# Mutations in a nanobody against a STAS-like domain: predicted effects at the interface

The most distinctive feature of this site is a phenylalanine presented on a helix, where a binder can cover its flat ring. Acidic residues lie close to it, so the surface asks for both greasy and polar partners. It belongs to a STAS-like domain-containing protein from Veillonella, and the sequence shown may be one domain of a longer protein. The binder was a nanobody. All structures and binding outcomes reported here were computed, not measured.

Target sequence: MPLKQWRNEETVILDFSHAITATHSFLTALLADPIKILGLKSYKQIKIIGANETIRTIIDFVFDTYTN

Starting binder sequence: QVQLVESGGGLVQTGGSLRLSCAASGRTSSVLRYGWFRQAPGKEREFVSSISGFFGFEFYANSVKGRFTISRDNAKNTVYLQMNSLKAEDTAVYYCAAADKNSLNPYDPEAYKYWGQGTQVTVSS

Here is the predicted structure of the unmutated complex.
């Protein structure tokens, strides 16, 4: 995952159109860098497309975990 | 700490449309998710739709998919439920709900802490 892309404030598209499942650990790892670098406002640089309900629920759960 | 007030209910004929509003006030920045639930006489409260706080993901009960649309106006702290192609089985008291805690089960009413008073929707055949 390219850290420079997050620091440049460019929009990143995460395309799940061909994904039936994704594990909680995979989604946690995928989102860890943007949250570490940008915090919760990293959601503004992330566009999620094609995610089914299960994947969307886990993505929300991962981000919500950081809302202490 | 979060207050929710529903409006927009009423009497409508089968095939008609209604738009429900849920005005949120108080500590709305702590809300992780808004939901719509409904309860018909003699039935348990059931999930209708929800919208998540960060990504705005929309979730729908199978019985309303394609007919109902949830949306959110952050400037007004208001959540909407556009209900089209209404059927007699949509008759219920509709409740707005808000969650301030994380959950892997957004369909469960127990995942939501704050509730409005409800607004009656009646669909006449």
């Amino acid at each position: 995952m390219p850290l420079k892309q997050w620091r440049n404030e460019e929009t990143v598209i995460l395309d799940f159109s061909h994904a039936i499942t994704a594990t909680h650990s995979f989604l946690t790892a995928l989102l860890a860098d943007p949250i570490k670098i940008l915090g919760l406002k990293s959601y503004k640089q992330i566009k999620i497309i094609g995610a089914n309900e299960t994947i969307r629920t886990i993505i929300d759960f991962v981000f919500d975990t950081y809302t202490n | 700490q979060v207050q929710l007030v529903e409006s927009g209910g009423g009497l409508v004929q089968t095939g008609g449309s209604l738009r429900l509003s849920c005005a949120a006030s108080g500590r709305t920045s702590s809300v992780l998710r808004y939901g719509w639930f409904r309860q018909a006489p003699g039935k348990e409260r059931e999930f209708v739709s929800s919208i998540s706080g960060f990504f705005g993901f929309e979730f729908y009960a199978n019985s309303v998919k394609g007919r109902f649309t949830i949306s959110r106006d952050n400037a007004k702290n208001t959540v909407y439920l556009q209900m089209n192609s209404l059927k007699a089985e949509d008759t219920a008291v509709y409740y707005c709900a808000a969650a301030d805690k994380n959950s892997l089960n957004p369909y469960d009413p127990e995942a939501y802490k704050y509730w409005g008073q409800g607004t009656q929707v009646t669909v006449s055949s």

Residues are numbered sequentially along each chain, not by an antibody scheme. The phenylalanine is target F61. In the starting model, binder N102 and L104 (CDR3) packed against it, and N102 also hydrogen-bonded to target T65. Binder F54, F55 and F57 (CDR2) covered a largely hydrophobic area that included target Y43, I46, I48, I59 and F63. At the edge, binder K65 (framework) formed a salt bridge with target E53, and binder Y107 (CDR3) hydrogen-bonded to the same residue.

## 1. F55→Y + F57→D + L104→M

Two mutations fell in CDR2 and one in CDR3. Binder F55 packed on target Y43, I46, I48, I59 and F63; F57 on target I48, R56, I59 and D60; and L104 on target F61. Under the F55→Y + F57→D + L104→M variant, interaction with the target was predicted to be strongly disfavoured, and the starting design remained the best design so far. The model placed none of the three new side chains reliably. One possible contributor is the acid at position 57, which would bring negative charge near target D60, but the three effects cannot be separated.

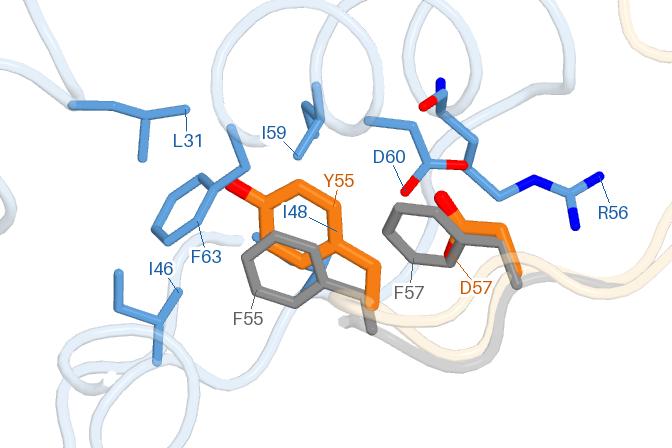
F55→Y and F57→D laid onto the earlier design's pose, near target I46, I48, R56, I59, D60 and F63; old side chains are gray, new ones orange and target residues blue. Each close-up shows one of several predicted models, with close polar atoms joined by dashes; only those that persist from model to model count as bonds in the text.

## 2. F55→L

This mutation changed the centre of the CDR2 patch alone. Binder F55 lay against target Y43, I46, I48, I59 and F63. After F55→L, the binder was predicted to show a large loss in affinity relative to the best design so far, which stayed unchanged. No trustworthy position emerged for L55. Leucine is smaller than phenylalanine and has no ring, so it may have filled this hydrophobic area less well in this version of the binder.

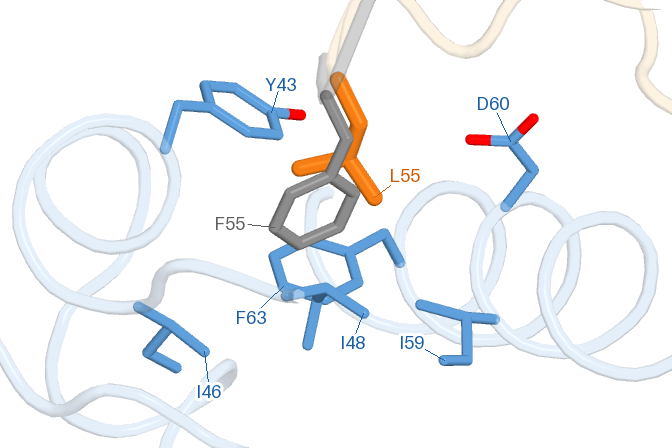
F55→L beside target Y43, I46, I48, I59, D60 and F63.

## 3. S103→T

Binder S103, in CDR3, made only slight contact with target F61. Incorporating S103→T was predicted to reduce affinity, and the best design so far was kept. T103 lightly touched target T57 as well as F61, and binder R33 gained a salt bridge with target D60. The added contacts therefore do not explain the loss; the extra bulk of threonine may have been poorly accommodated.

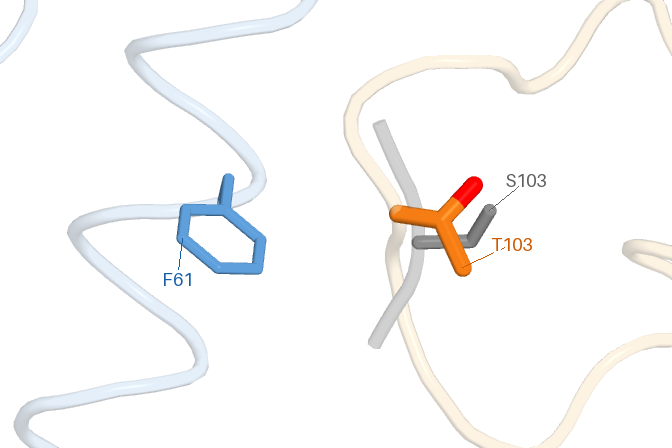
S103→T beside target F61.

## 4. F54→G

Binder F54, in CDR2, packed on target L40, Y43, F63 and T67. Under the F54→G variant, interaction with the target was predicted to be disfavoured, so F54 was retained. G54 kept only a light contact with target Y43, although binder R33 again paired with target D60. The likely reason is the loss of a large hydrophobic side chain, which glycine cannot replace.

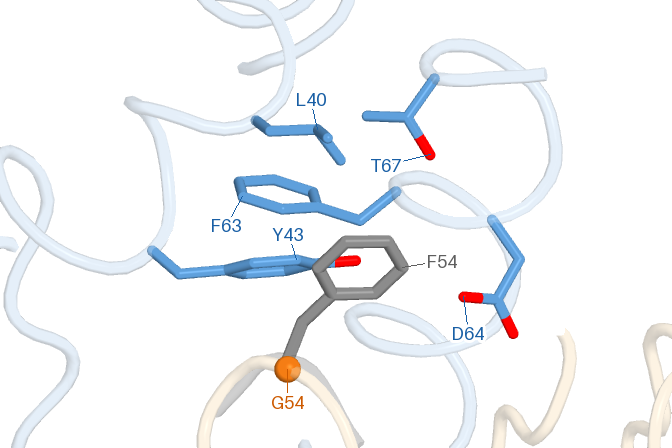
F54→G beside target L40, Y43, F63, D64 and T67.

## 5. S103→E

The same CDR3 serine, lightly touching target F61, was now exchanged for a longer, acidic residue. After S103→E, the binder was predicted to show a large loss in affinity relative to the best design so far, which was not replaced. The model could not settle E103 at the interface. A bulkier, charged side chain probably suits the space beside an aromatic ring poorly.

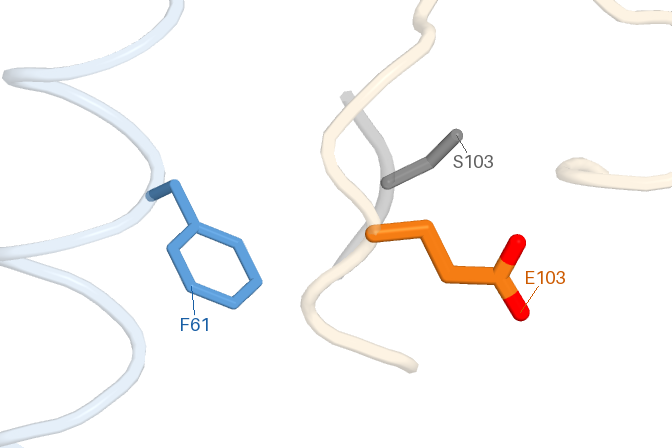
S103→E beside target F61.

## 6. F54→G + N102→P + Y107→R

This trial joined one CDR2 mutation to two in CDR3. Binder F54 packed on target L40, Y43, F63 and T67; N102 packed on target F61 and D64 and hydrogen-bonded to T65; Y107 hydrogen-bonded to target E53. Incorporating F54→G + N102→P + Y107→R was predicted to boost affinity, and all three mutations were carried forward in a new best design so far. G54 lightly touched target Y43 and F63, P102 still covered F61 and D64 without the hydrogen bond, and R107 formed a salt bridge with E53 while K65 gave up its own. The opposite charges of R107 and E53 may have helped, but the gain belongs to the set, not to any one member.

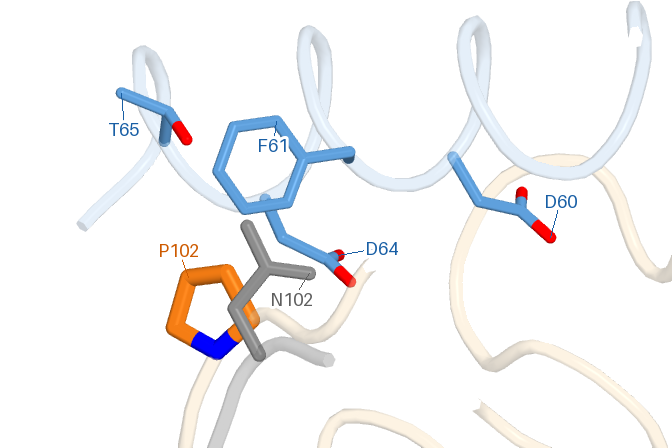
N102→P beside target D60, F61, D64 and T65.

## 7. F57→Q + L104→Q + R107→K

In the updated binder, F57 packed on target I48, R56, I59 and D60, L104 on target I58 and F61, and R107 was salt-bridged to target E53. Under the F57→Q + L104→Q + R107→K variant, interaction with the target was predicted to be disfavoured, and none of the mutations was adopted. Q57 packed on target R56 and D60 and hydrogen-bonded to D60 and to the backbone of R56. Q104 kept F61 but lost I58, K107 preserved the salt bridge, and binder F59 gained contact with target T57. Replacing greasy surface with polar groups may have cost more than the new hydrogen bonds returned, though the combination hides which mutation was responsible.

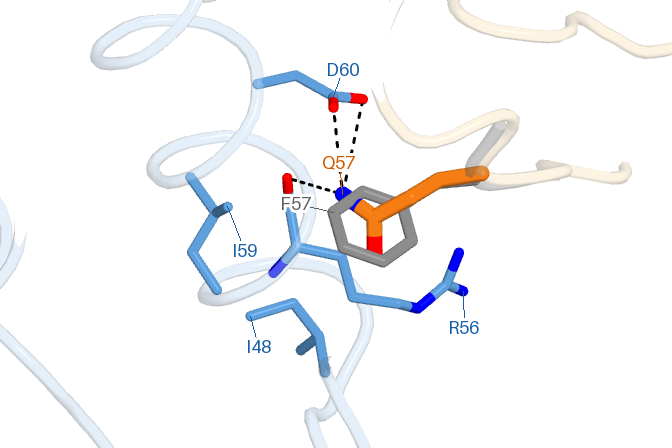
F57→Q beside target I48, R56, I59 and D60.

## 8. L104→Q

Here the CDR3 leucine, which packed on target I58 and F61, was changed alone. After L104→Q, the binder was predicted to show parity in affinity with the best design so far, which was left as it stood. Q104 still packed on F61 but no longer on I58. Contact with the ring may be enough to offset the lost hydrophobic contact. Since this mutation alone was close to neutral, it does not by itself account for the loss in the preceding trial.

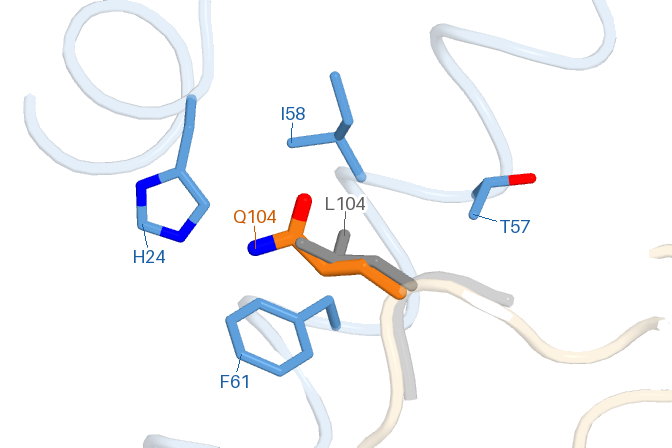
L104→Q beside target H24, T57, I58 and F61.

## 9. S103→P

Binder S103 lightly touched target T57 and F61 in the best design so far. Incorporating S103→P was predicted to reduce affinity greatly, and serine was retained. P103 shifted to a faint contact with target D64, and neighbouring L104 lost its packing on target I58. Binder R33 gained a salt bridge with target D60, which evidently did not compensate. Proline is bulkier and more rigid than serine, so it may have disturbed this stretch of CDR3.

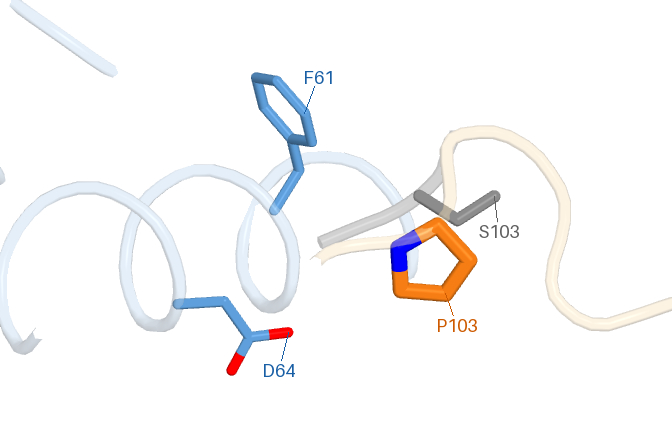
S103→P beside target F61 and D64.

## 10. S52→Y + S103→Y + R107→S

Binder S52, in CDR2, hydrogen-bonded to target D60; S103 grazed target T57 and F61; and R107 formed the salt bridge with target E53. Under the S52→Y + S103→Y + R107→S variant, interaction with the target was predicted to be strongly disfavoured, leaving the best design so far in place. None of the new side chains could be positioned with confidence. Two small residues had become large and a positive charge facing E53 had been removed; any of these changes could have contributed.

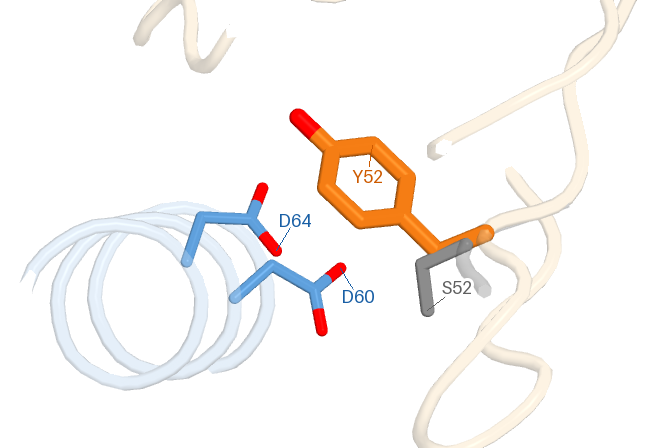
S52→Y beside target D60 and D64.

## 11. P106→N

Binder P106, in CDR3, packed on target T57. After P106→N, the binder was predicted to show parity in affinity with the best design so far, and proline was kept. N106 touched T57 only lightly, while binder K65 regained its salt bridge with target E53. The weaker packing may have been balanced by that additional charge pairing.

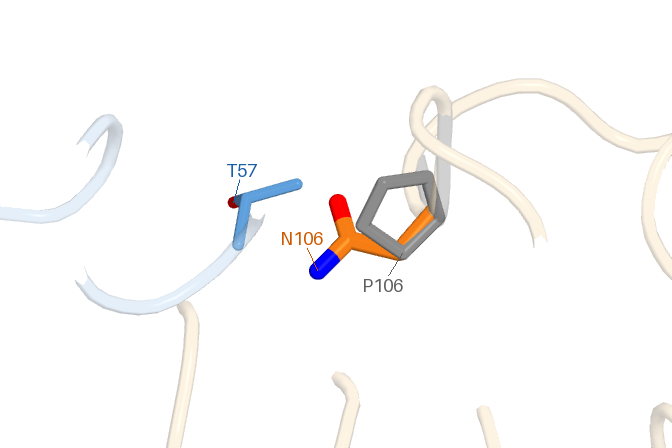
P106→N beside target T57.

## 12. L32→H + P102→T + R107→K

Binder L32, in CDR1, packed on target D64; P102 packed on target F61 and D64; R107 was salt-bridged to target E53. Incorporating L32→H + P102→T + R107→K was predicted to reduce affinity, and the three original residues stayed. H32 packed on D64 and hydrogen-bonded to target D64 and N68, T102 still covered F61 and D64, and K107 kept its salt bridge. Binder R33 also paired with target D60. With contacts maintained or added at every changed position, the listed interactions do not explain the loss.

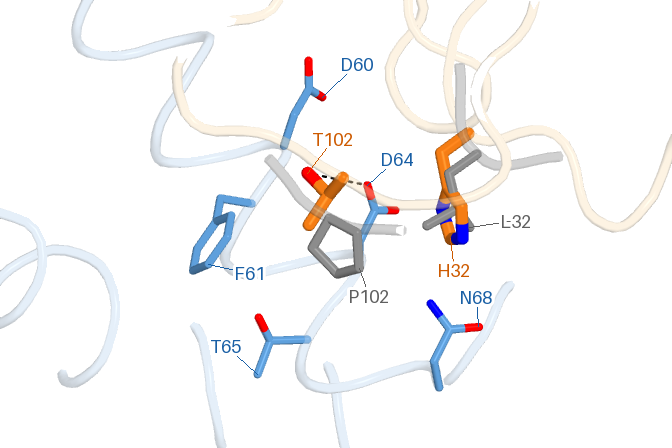
P102→T and L32→H beside target D60, F61, D64, T65 and N68.

## 13. L32→K

The CDR1 leucine, packed on target D64, was this time replaced alone, by a basic residue. Under the L32→K variant, interaction with the target was predicted to be essentially unaffected, so L32 remained. K32 still packed on D64, and its side chain hydrogen-bonded to the backbone of target T67. A positive charge is compatible with the acidic neighbour, which may have made up for the loss of a greasy side chain.

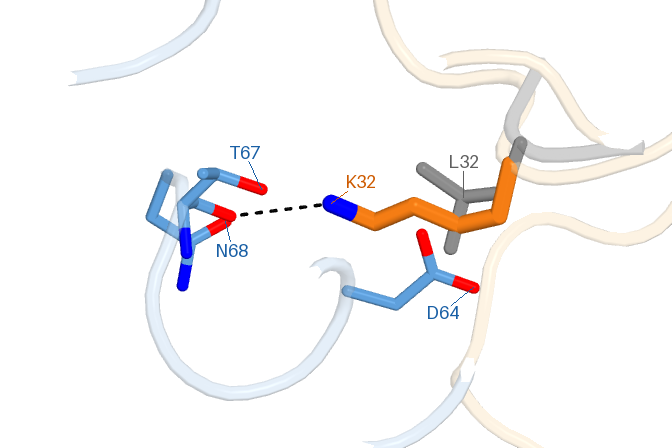
L32→K beside target D64, T67 and N68.

## 14. E58→T

Binder E58, in CDR2, reached target R56 through a hydrogen bond from its own backbone, not its side chain. After E58→T, the binder was predicted to show parity in affinity with the best design so far, which was unchanged. T58 made the same backbone hydrogen bond. Because the contact does not depend on the side chain, its identity probably mattered little in this exchange.

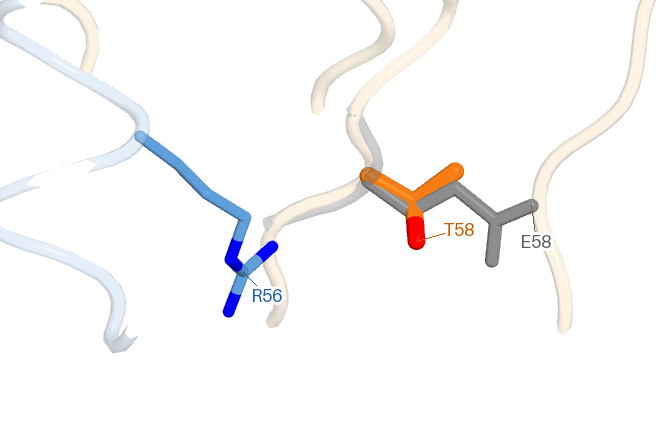
E58→T beside target R56.

## 15. F57→E + E58→W + L104→V

Binder F57 packed on target I48, R56, I59 and D60; E58 made its backbone hydrogen bond to target R56; L104 packed on target I58 and F61. Incorporating F57→E + E58→W + L104→V was predicted to reduce affinity greatly, and none of the three was carried forward. The positions of all the new side chains were left uncertain. An acid at position 57 would again lie near target D60, where like charges repel, but the trial cannot assign the loss to it alone.

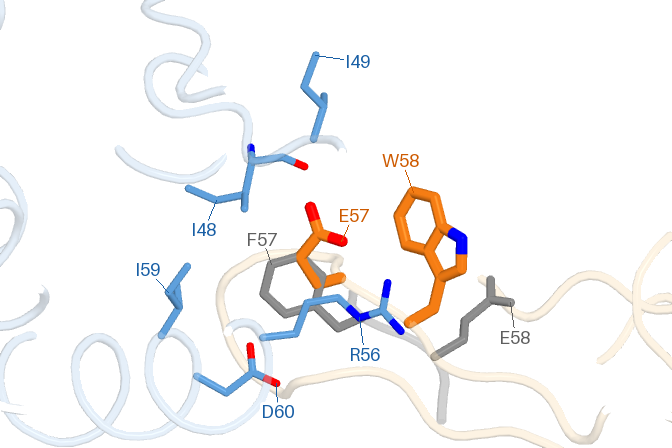
F57→E and E58→W beside target I48, I49, R56, I59 and D60.

## 16. F59→W

Binder F59, in CDR2, packed on target E53 and R56. Under the F59→W variant, interaction with the target was predicted to be disfavoured, and phenylalanine was retained. W59 kept both contacts, added packing on and a hydrogen bond to target T57, and was accompanied by a K65 salt bridge with target E53. On contacts alone this should have looked like an improvement, so they leave the loss unexplained.

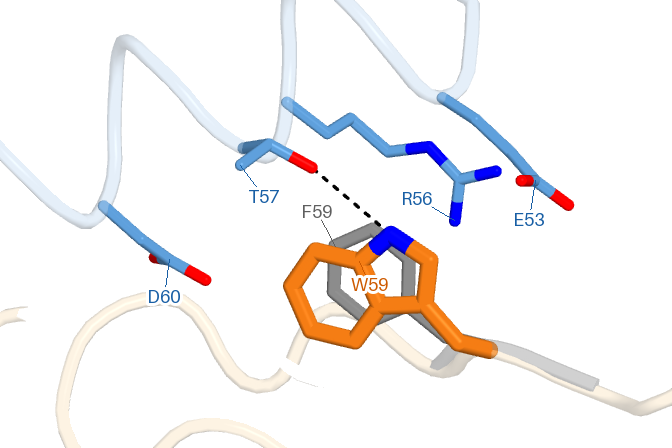
F59→W beside target E53, R56, T57 and D60.

## 17. F55→L

This mutation had been tested in the starting design and now met a binder carrying G54, P102 and R107. F55 still packed on target Y43, I46, I48, I59 and F63. After F55→L, the binder was predicted to show a gain in affinity over the best design so far, and L55 was carried forward. L55 packed on Y43 and F63 only, while binder K65 recovered its salt bridge with target E53. The reversal suggests that the surrounding residues decide whether leucine suits this position, though the contacts do not show how.

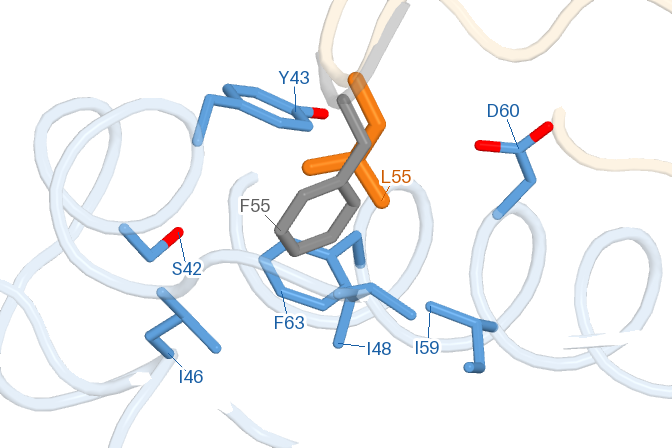
F55→L beside target S42, Y43, I46, I48, I59, D60 and F63.

## 18. G53→V

Binder G53, in CDR2 next to the changed positions 54 and 55, had no steady contact with the target. Incorporating G53→V was predicted to boost affinity, and V53 joined the best design so far. V53 made no steady contact either, so direct interaction does not explain the gain. Valine is less flexible than glycine and may have steadied the loop.

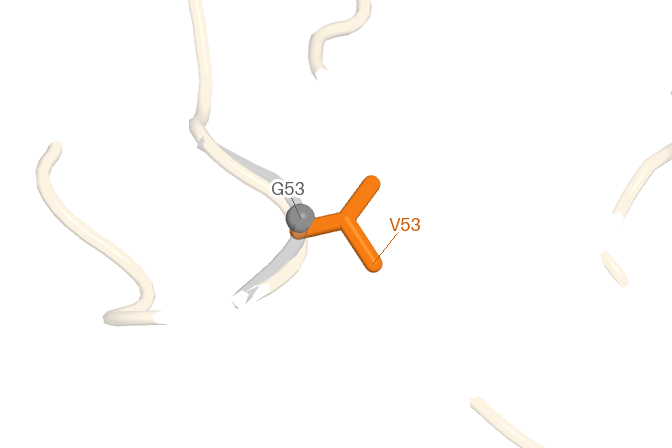
G53→V, with no target residue close enough to be drawn.

## 19. F57→Y

Binder F57 packed on target I48, R56, I59 and D60. Under the F57→Y variant, interaction with the target was predicted to be essentially unaffected, and F57 was kept. Y57 held R56, I59 and D60 but lost I48, while binder L55 gained contact with I59. Tyrosine preserves the aromatic ring, which probably explains why so little changed.

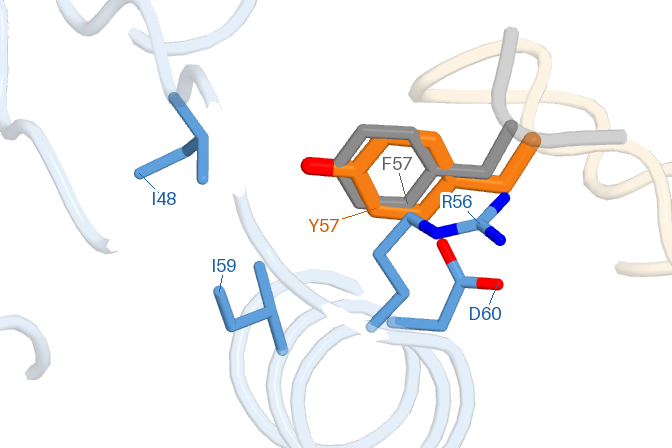
F57→Y beside target I48, R56, I59 and D60.

## The overall best design

The overall best was the design reached with G53→V. It differed from the start by G53→V, F54→G, F55→L, N102→P and Y107→R, and its predicted affinity was far better than that of the starting design.

Final binder sequence: QVQLVESGGGLVQTGGSLRLSCAASGRTSSVLRYGWFRQAPGKEREFVSSISVGLGFEFYANSVKGRFTISRDNAKNTVYLQMNSLKAEDTAVYYCAAADKPSLNPRDPEAYKYWGQGTQVTVSS

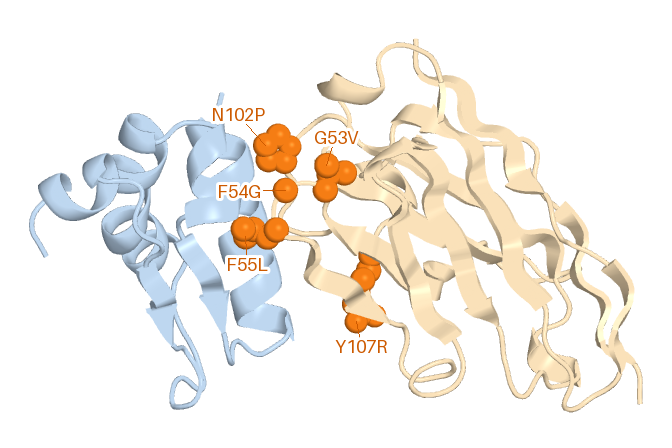
The whole final complex, with the target in pale blue, the binder in pale orange and the side chains that differ from the start as orange spheres.

## What this target wants from a binder

The predictions favour an aromatic residue at binder position 57, against target I48, R56, I59 and D60. Phenylalanine and tyrosine were nearly equivalent there, whereas glutamine and the acids appeared only in combinations that lost affinity. Position 59 favoured phenylalanine over tryptophan, even though tryptophan made more contacts.

Around target F61, position 104 accepted leucine or glutamine, and proline at 102 belonged to a successful set without being proven on its own. Position 103 is best left as serine: threonine, glutamate and proline each lowered predicted affinity alone, and tyrosine appeared in a failed combination. Near target E53, a long basic side chain at 107 is a sensible choice. Arginine arrived with a successful set, and lysine kept the salt bridge, but only within combinations that lost.

Some positions were forgiving. Leucine or lysine served at 32 beside target D64, proline or asparagine at 106 beside T57, and glutamate or threonine at 58, where the binder's backbone makes the contact.

Context deserves as much care as chemistry. F54→G lowered predicted affinity alone yet belonged to a winning set, and F55→L changed from harmful to helpful once that set was present. Valine at 53 helped without touching the target. Nor is a longer list of contacts a reliable guide: the salt bridge between binder R33 and target D60 appeared only in variants predicted to be weaker. The predictions therefore favour keeping the aromatic and charged anchors, avoiding bulk at 103, and retesting hydrophobic substitutions in CDR2 whenever their neighbours change.